Researcher: A tryptophan stands out on a strand of our target, an AAA domain-containing protein from Segatella copri. The binder is a nanobody, with each chain numbered sequentially.

The target is: MFNRIIIQELKQWRAKKDRKPLIMLGARQVGKTSVLQKFGEEYFEHCAYFSLNEEEGVCDIFRKTKNPLQIIEQLSYLTSEPILPQKTLLILDEIQDCPEAISAMKYFCEKTPEYVVACAGSLLGLAFGHQGFSFFLIIFNEKKDIWVKRGEEWVKR

The starting binder is: EVQLVESGGGLVQAGGSLRLFCAASGFTFSRYFMAWLRQAPGKRREWVALILPDGSTEYADSVKDRFTISRDNAKNTVSLQMNSLKPEDTAIYFCARFLDLTDFLWGQGTQVTVSS

Backbone model:
């Protein structure tokens, strides 16, 4: 049930014309990383995963440039998975440990929307103040209740 | 217009208690995540407690079992019961509506000072 609801939301997110970068936030141990990886395996040709708290060199890429194509090029050297427009789900996990990566999502949305990027992290660990840009948000509480933002309101799934 | 107005702050001795209140207006309160944040002098703003529309709660480890967040959807209020207060709890406390990772709305804050 929980994974099916999330996969349904992810499929709807992928199909949106004005797709925003996705962020999945939640309490510890709710399985957000595994559901993103399952979504990538089932619906994309490739799935490239990066953890921003375990792979120190990854966040440095975001610190040095905001140019999405340069970021993609540098990330490609760190994985055997091809990072291709439309065909690769790029997963950035523990996004709260790299504020520069959060800031870069604006440029992916504006300049290279053909790259499909999904982020995961802790709601309560994220820095505030990334003004003027919005994300497609899915939030999980400790009970594995699923909350999705619809316009200016939160809807429980 | 959206407004969040905090009250109930003050000076209290260590080990004491305070209850903070937040009056909200200008939005459909019952459908929103609400939170308390705090900022001590020279420190970053940090989250304290979160309450979801269905009443479920999450707390920072530093306040767990001492603080209790609650909401009253009929009155559009959020409160924070703070027990067993420590000097480390001294901060400006902000009531917040969670709208987006990039778009939190919070009030002016209320000062809590805990003396030894």

Modeller: That is target Trp147, which meets the binder's CDR1 and CDR2 loops. Every structure and binding outcome here is computed rather than measured. Each step mutates the parent, the best design so far.

Researcher: After Phe104 to Ile in CDR3, does the binder hold on more or less avidly?

Modeller: Apparently neither; predicted binding is about the same, so the parent stays. The ring rests against target Phe128, whereas Ile only grazes target Leu126. Binder Trp47 gains contact with target Ala127, perhaps compensating.

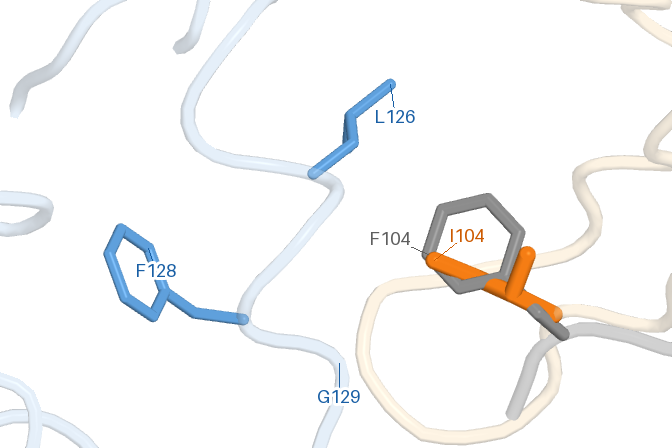
Phe104 to Ile, with the old side chain gray, the new one orange, and target Leu126, Phe128 and Gly129 blue. Throughout, dashed lines are the polar contacts of just the one model drawn; the description keeps to bonds found in a majority of the models.

Researcher: Would Asp54 to Ser in CDR2 make any difference?

Modeller: Yes, predicted binding is weaker. Asp54 touches target Trp147 and forms a salt bridge with Lys156, which probably outweighs repulsion from target Asp145. The Ser variant cannot be placed reliably and is dropped.

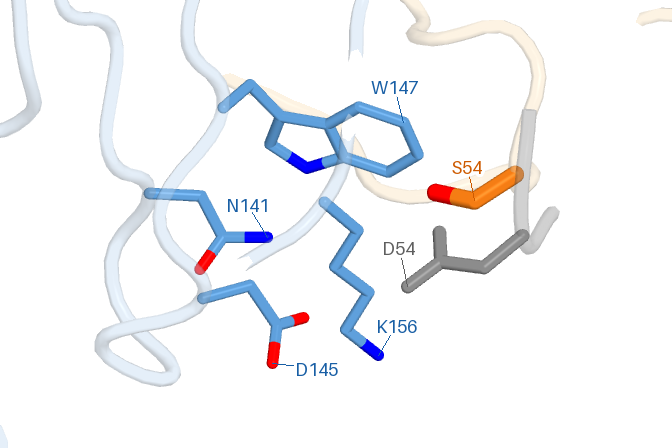
Asp54 to Ser, with target Asp145, Trp147 and Lys156.

Researcher: Thr102 to Asp in CDR3: gain, loss, or wash?

Modeller: A predicted gain, making this the parent. Thr hydrogen-bonds to the target backbone at His130 and Phe133; Asp instead lies against Gly132, Phe133 and Ser134. Binder Glu58 gains a hydrogen bond to the backbone of target Glu142, but others disappear, so the contacts offer no simple explanation.

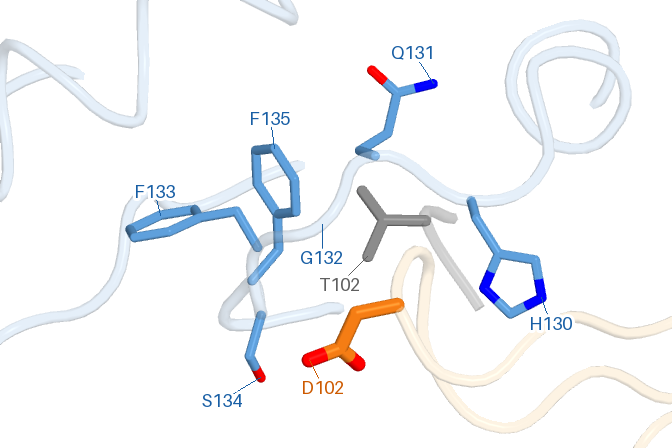
Thr102 to Asp, with the target loop from His130 to Phe135.

Researcher: Does Asp100 to Ser in CDR3 sacrifice binding strength?

Modeller: Yes, modelled strength falls, so Asp stays. It forms a salt bridge with target Lys149 and a hydrogen bond with Ser134. Neutral, shorter Ser merely brushes target Leu137 and Lys149, suggesting that charge and reach matter.

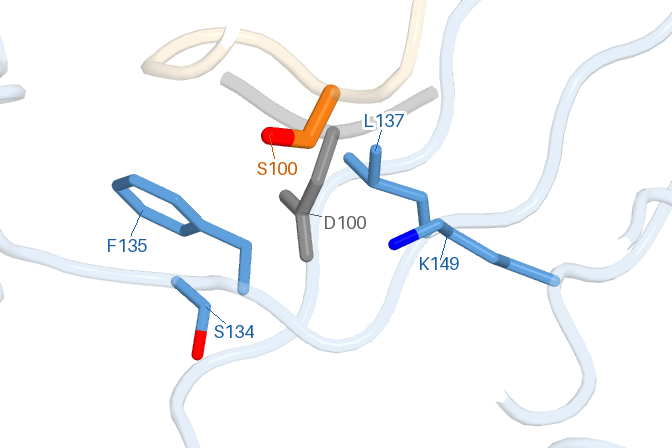
Asp100 to Ser, with target Ser134, Leu137 and Lys149.

Researcher: Is binding impaired by Phe33 to Asp in CDR1 with Leu52 to Ile in CDR2?

Modeller: Yes, severely in the prediction, and both are dropped. Phe33 sits against target Ile139, Trp147 and Trp154, and Leu52 against Trp147. No dependable pose emerges afterwards. A charge on that hydrophobic patch is plausibly costly, but neither mutation is isolated.

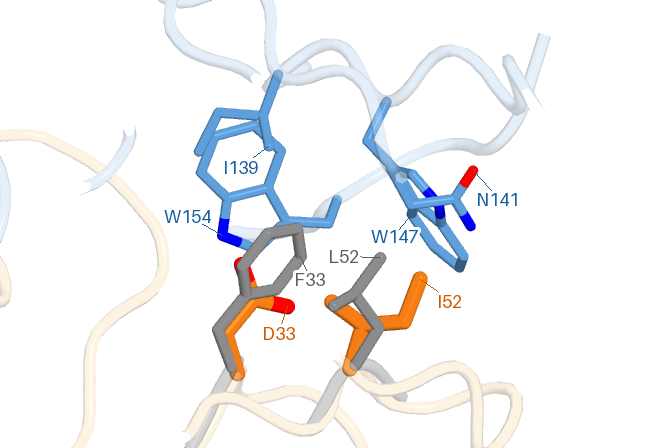
Phe33 to Asp and Leu52 to Ile, overlaid on the parent's pose, with target Ile139, Trp147 and Trp154.

Researcher: After Leu52 to Tyr and Pro53 to Thr in CDR2, is binding more or less avid?

Modeller: More avid, the prediction suggests, and both enter the parent. Tyr keeps Leu's contact with target Trp147 and adds Asn141, while Thr only skims the Trp147 that Pro pressed against. A broad ring with a polar tip may suit this mixed surface, though either mutation could be responsible.

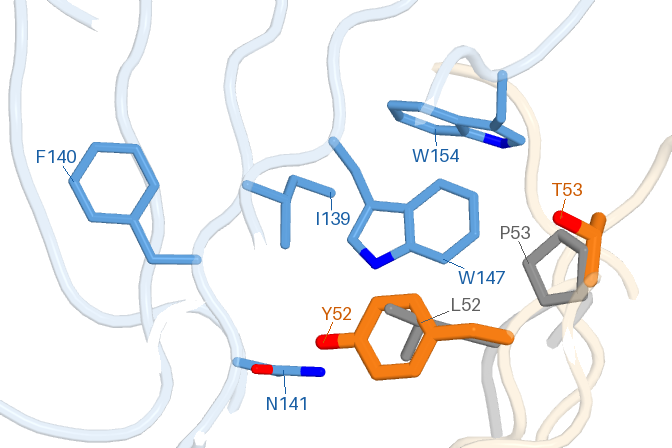
Leu52 to Tyr and Pro53 to Thr, with target Asn141, Trp147 and Trp154.

Researcher: Would Tyr59 to Asp in CDR2 leave it binding any differently?

Modeller: No, essentially no differently as computed, and the parent stays. Tyr only grazes target Leu124 and Glu142, and Asp only Leu124, so the position looks peripheral.

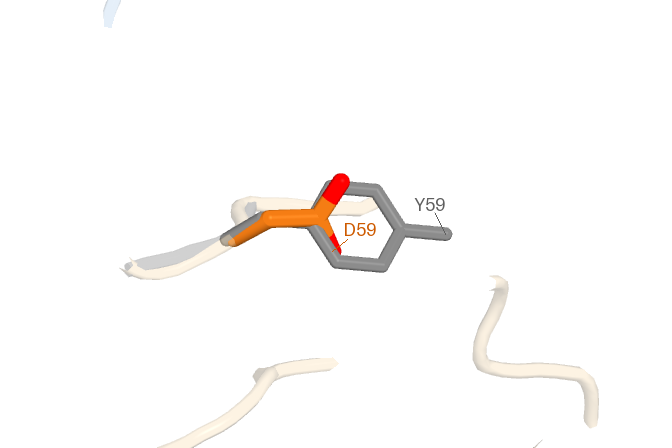
Tyr59 to Asp, with no target residue close enough to draw.

Researcher: Quick check on Leu50 to Phe in CDR2: gain, loss, or wash?

Modeller: A predicted wash, so Leu stays. The larger ring meets target Leu123 more fully, but binder Phe98 loses a backbone hydrogen bond to target Trp154, possibly cancelling the benefit.

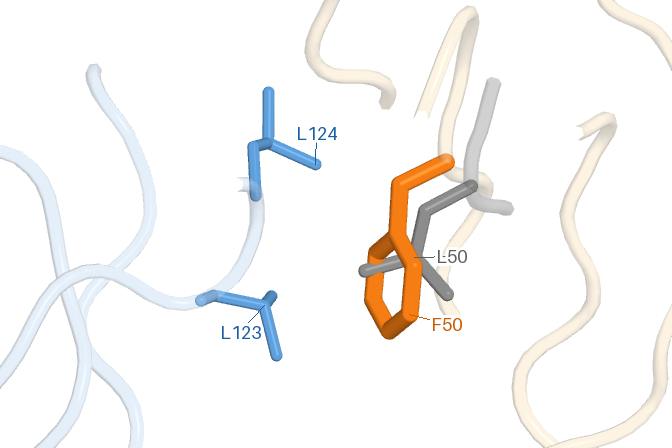
Leu50 to Phe, with target Leu123 and Leu124.

Researcher: Does Leu99 to Trp in CDR3 sacrifice strength?

Modeller: No, predicted strength improves greatly, and this becomes the parent. Both side chains contact target Lys149, Glu152, Glu153 and Trp154, but Trp99 also makes a backbone hydrogen bond to Lys149. Its broad indole may cover that surface better.

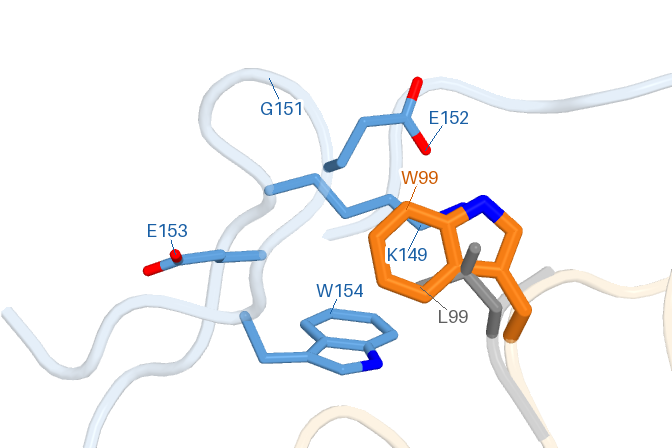
Leu99 to Trp, with target Lys149, Glu152, Glu153 and Trp154.

Researcher: Is binding impaired by Asp54 to Pro in CDR2 with Leu101 to Ile in CDR3?

Modeller: Yes, predicted binding is far weaker, and neither is kept. Ile retains Leu's contact with target Phe135 and adds Ile23 and Leu126. Pro loses the salt bridge to target Lys156 and most contact with Trp147. The earlier Ser result points toward losing Asp54 as a cause, without clearing Ile.

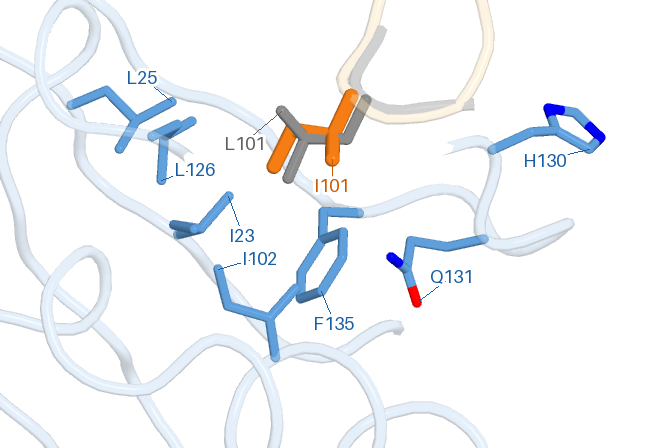
Leu101 to Ile, with target Ile23, Leu126 and Phe135.

Researcher: After Phe33 to His and Trp99 to Leu, does it bind more or less avidly?

Modeller: Far less avidly, as modelled, so the parent stays. His still meets target Trp147 and Trp154, and Leu keeps Trp99's neighbours but loses the hydrogen bond to target Lys149. Undoing the earlier large gain could explain much of this, leaving the effect of His uncertain.

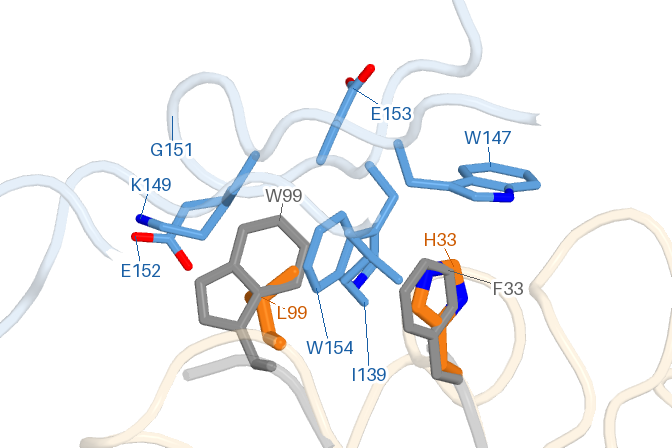
Phe33 to His and Trp99 to Leu, with target Trp147, Lys149 and Trp154.

Researcher: Would Phe33 to Tyr with Tyr52 to Asp change binding?

Modeller: Yes, it is expected to be far weaker, and both are discarded. The parent's two rings together cover target Ile139, Asn141, Trp147 and Trp154; the variant has no trustworthy placement. Replacing a ring with a charge, or crowding in a hydroxyl, could disturb that packing.

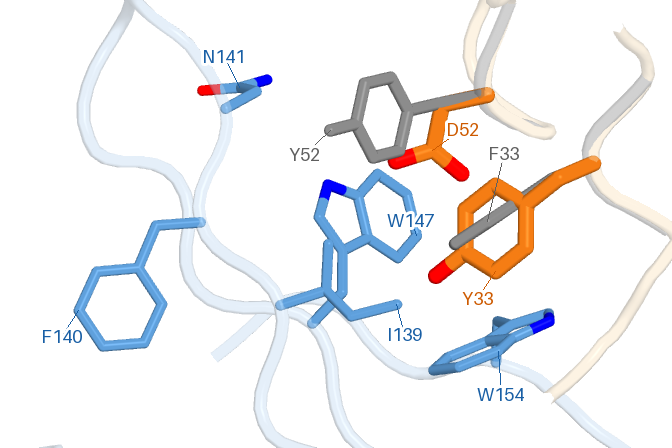
Phe33 to Tyr and Tyr52 to Asp, overlaid on the parent's pose, with target Ile139, Asn141, Trp147 and Trp154.

Researcher: Arg31 to Ile and Phe33 to Asn in CDR1: gain, loss, or wash?

Modeller: A large predicted loss, so neither carries forward. Arg31 only brushes target Glu152 and Trp154, whereas Phe33 leans on both target tryptophans. Losing the ring seems the likelier cause, but the mutations are paired and the new pose is uncertain.

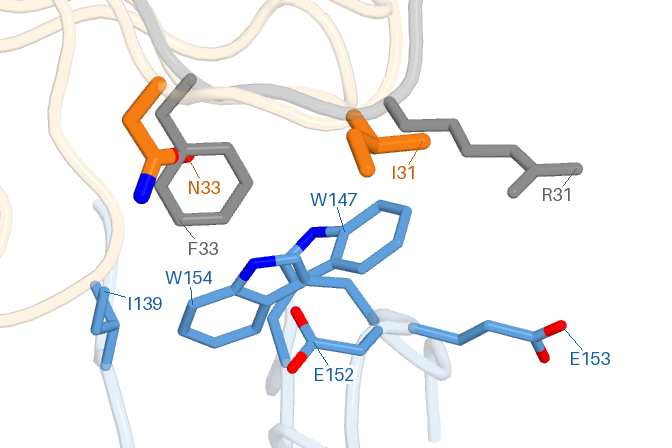
Arg31 to Ile and Phe33 to Asn, with target Trp147, Glu152 and Trp154.

Researcher: Does Phe104 to Tyr sacrifice strength?

Modeller: No, computed strength is preserved, and the parent stays. Position 104 loses contact with target Phe128, as do binder Leu37 and Arg45. New hydrogen bonds from binder Asp100 and Leu101 to target Ser134 and Gln131, respectively, may compensate.

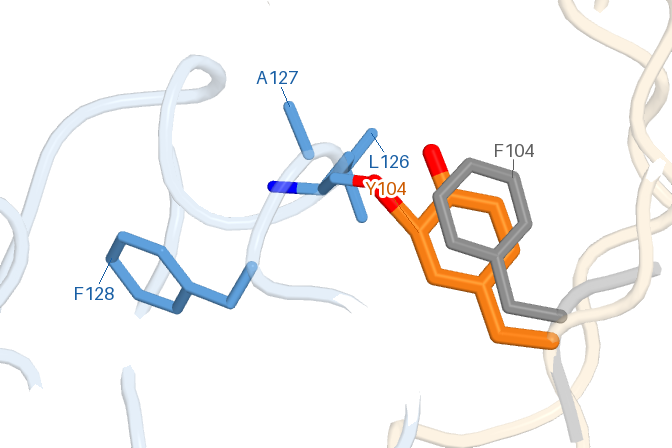
Phe104 to Tyr, with target Leu126, Ala127 and Phe128.

Researcher: Is binding impaired by Phe33 to Leu with Asp100 to His?

Modeller: Yes, heavily in the prediction, and both are rejected. The pair removes the ring against target Trp147 and Trp154 and the negative charge facing target Lys149. Either loss could matter, and the new contacts cannot be assigned reliably.

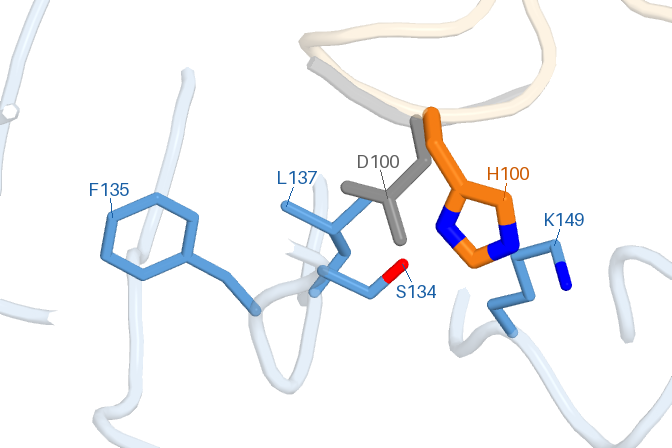
Asp100 to His, with target Ser134, Phe135, Leu137 and Lys149.

Researcher: Which design comes out best?

Modeller: The one combining Leu52 to Tyr, Pro53 to Thr, Leu99 to Trp and Thr102 to Asp. It is predicted to bind far better than the start, with a confidently modelled interface.

Its sequence is: EVQLVESGGGLVQAGGSLRLFCAASGFTFSRYFMAWLRQAPGKRREWVALIYTDGSTEYADSVKDRFTISRDNAKNTVSLQMNSLKPEDTAIYFCARFWDLDDFLWGQGTQVTVSS

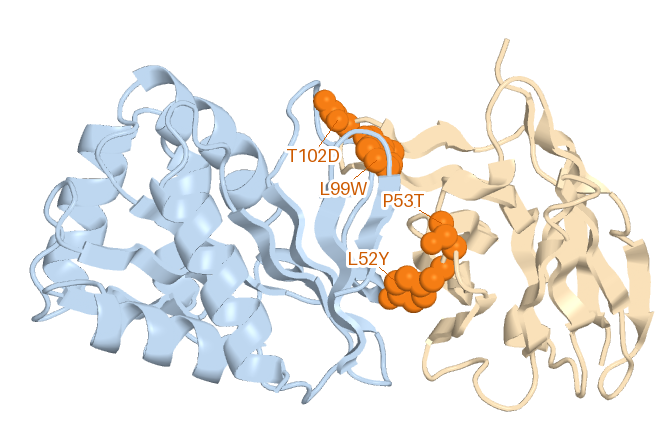
The final complex, with the target pale blue, the binder pale orange and the mutated side chains as orange spheres.

Researcher: So what does this target want from a binder?

Modeller: The predictions favor aromatic side chains around target Trp147 and Trp154: binder Trp99 most clearly, Tyr52 alongside Thr53, and probably Phe33, though it never changes alone. They favor Asp54 and Asp100 opposite target Lys156 and Lys149, and Asp102 beside the target loop around Phe133. In the modelled framework, binder Trp47 and its neighbours cover target Leu123, Leu124 and Phe128, but no step tests their importance.

Binder positions 50, 59 and 104 tolerate the substitutions tried without improving. The predictions argue against removing either aspartate that faces a lysine, shrinking Trp99 back to Leu or, less certainly, putting small polar side chains at 33 and 52.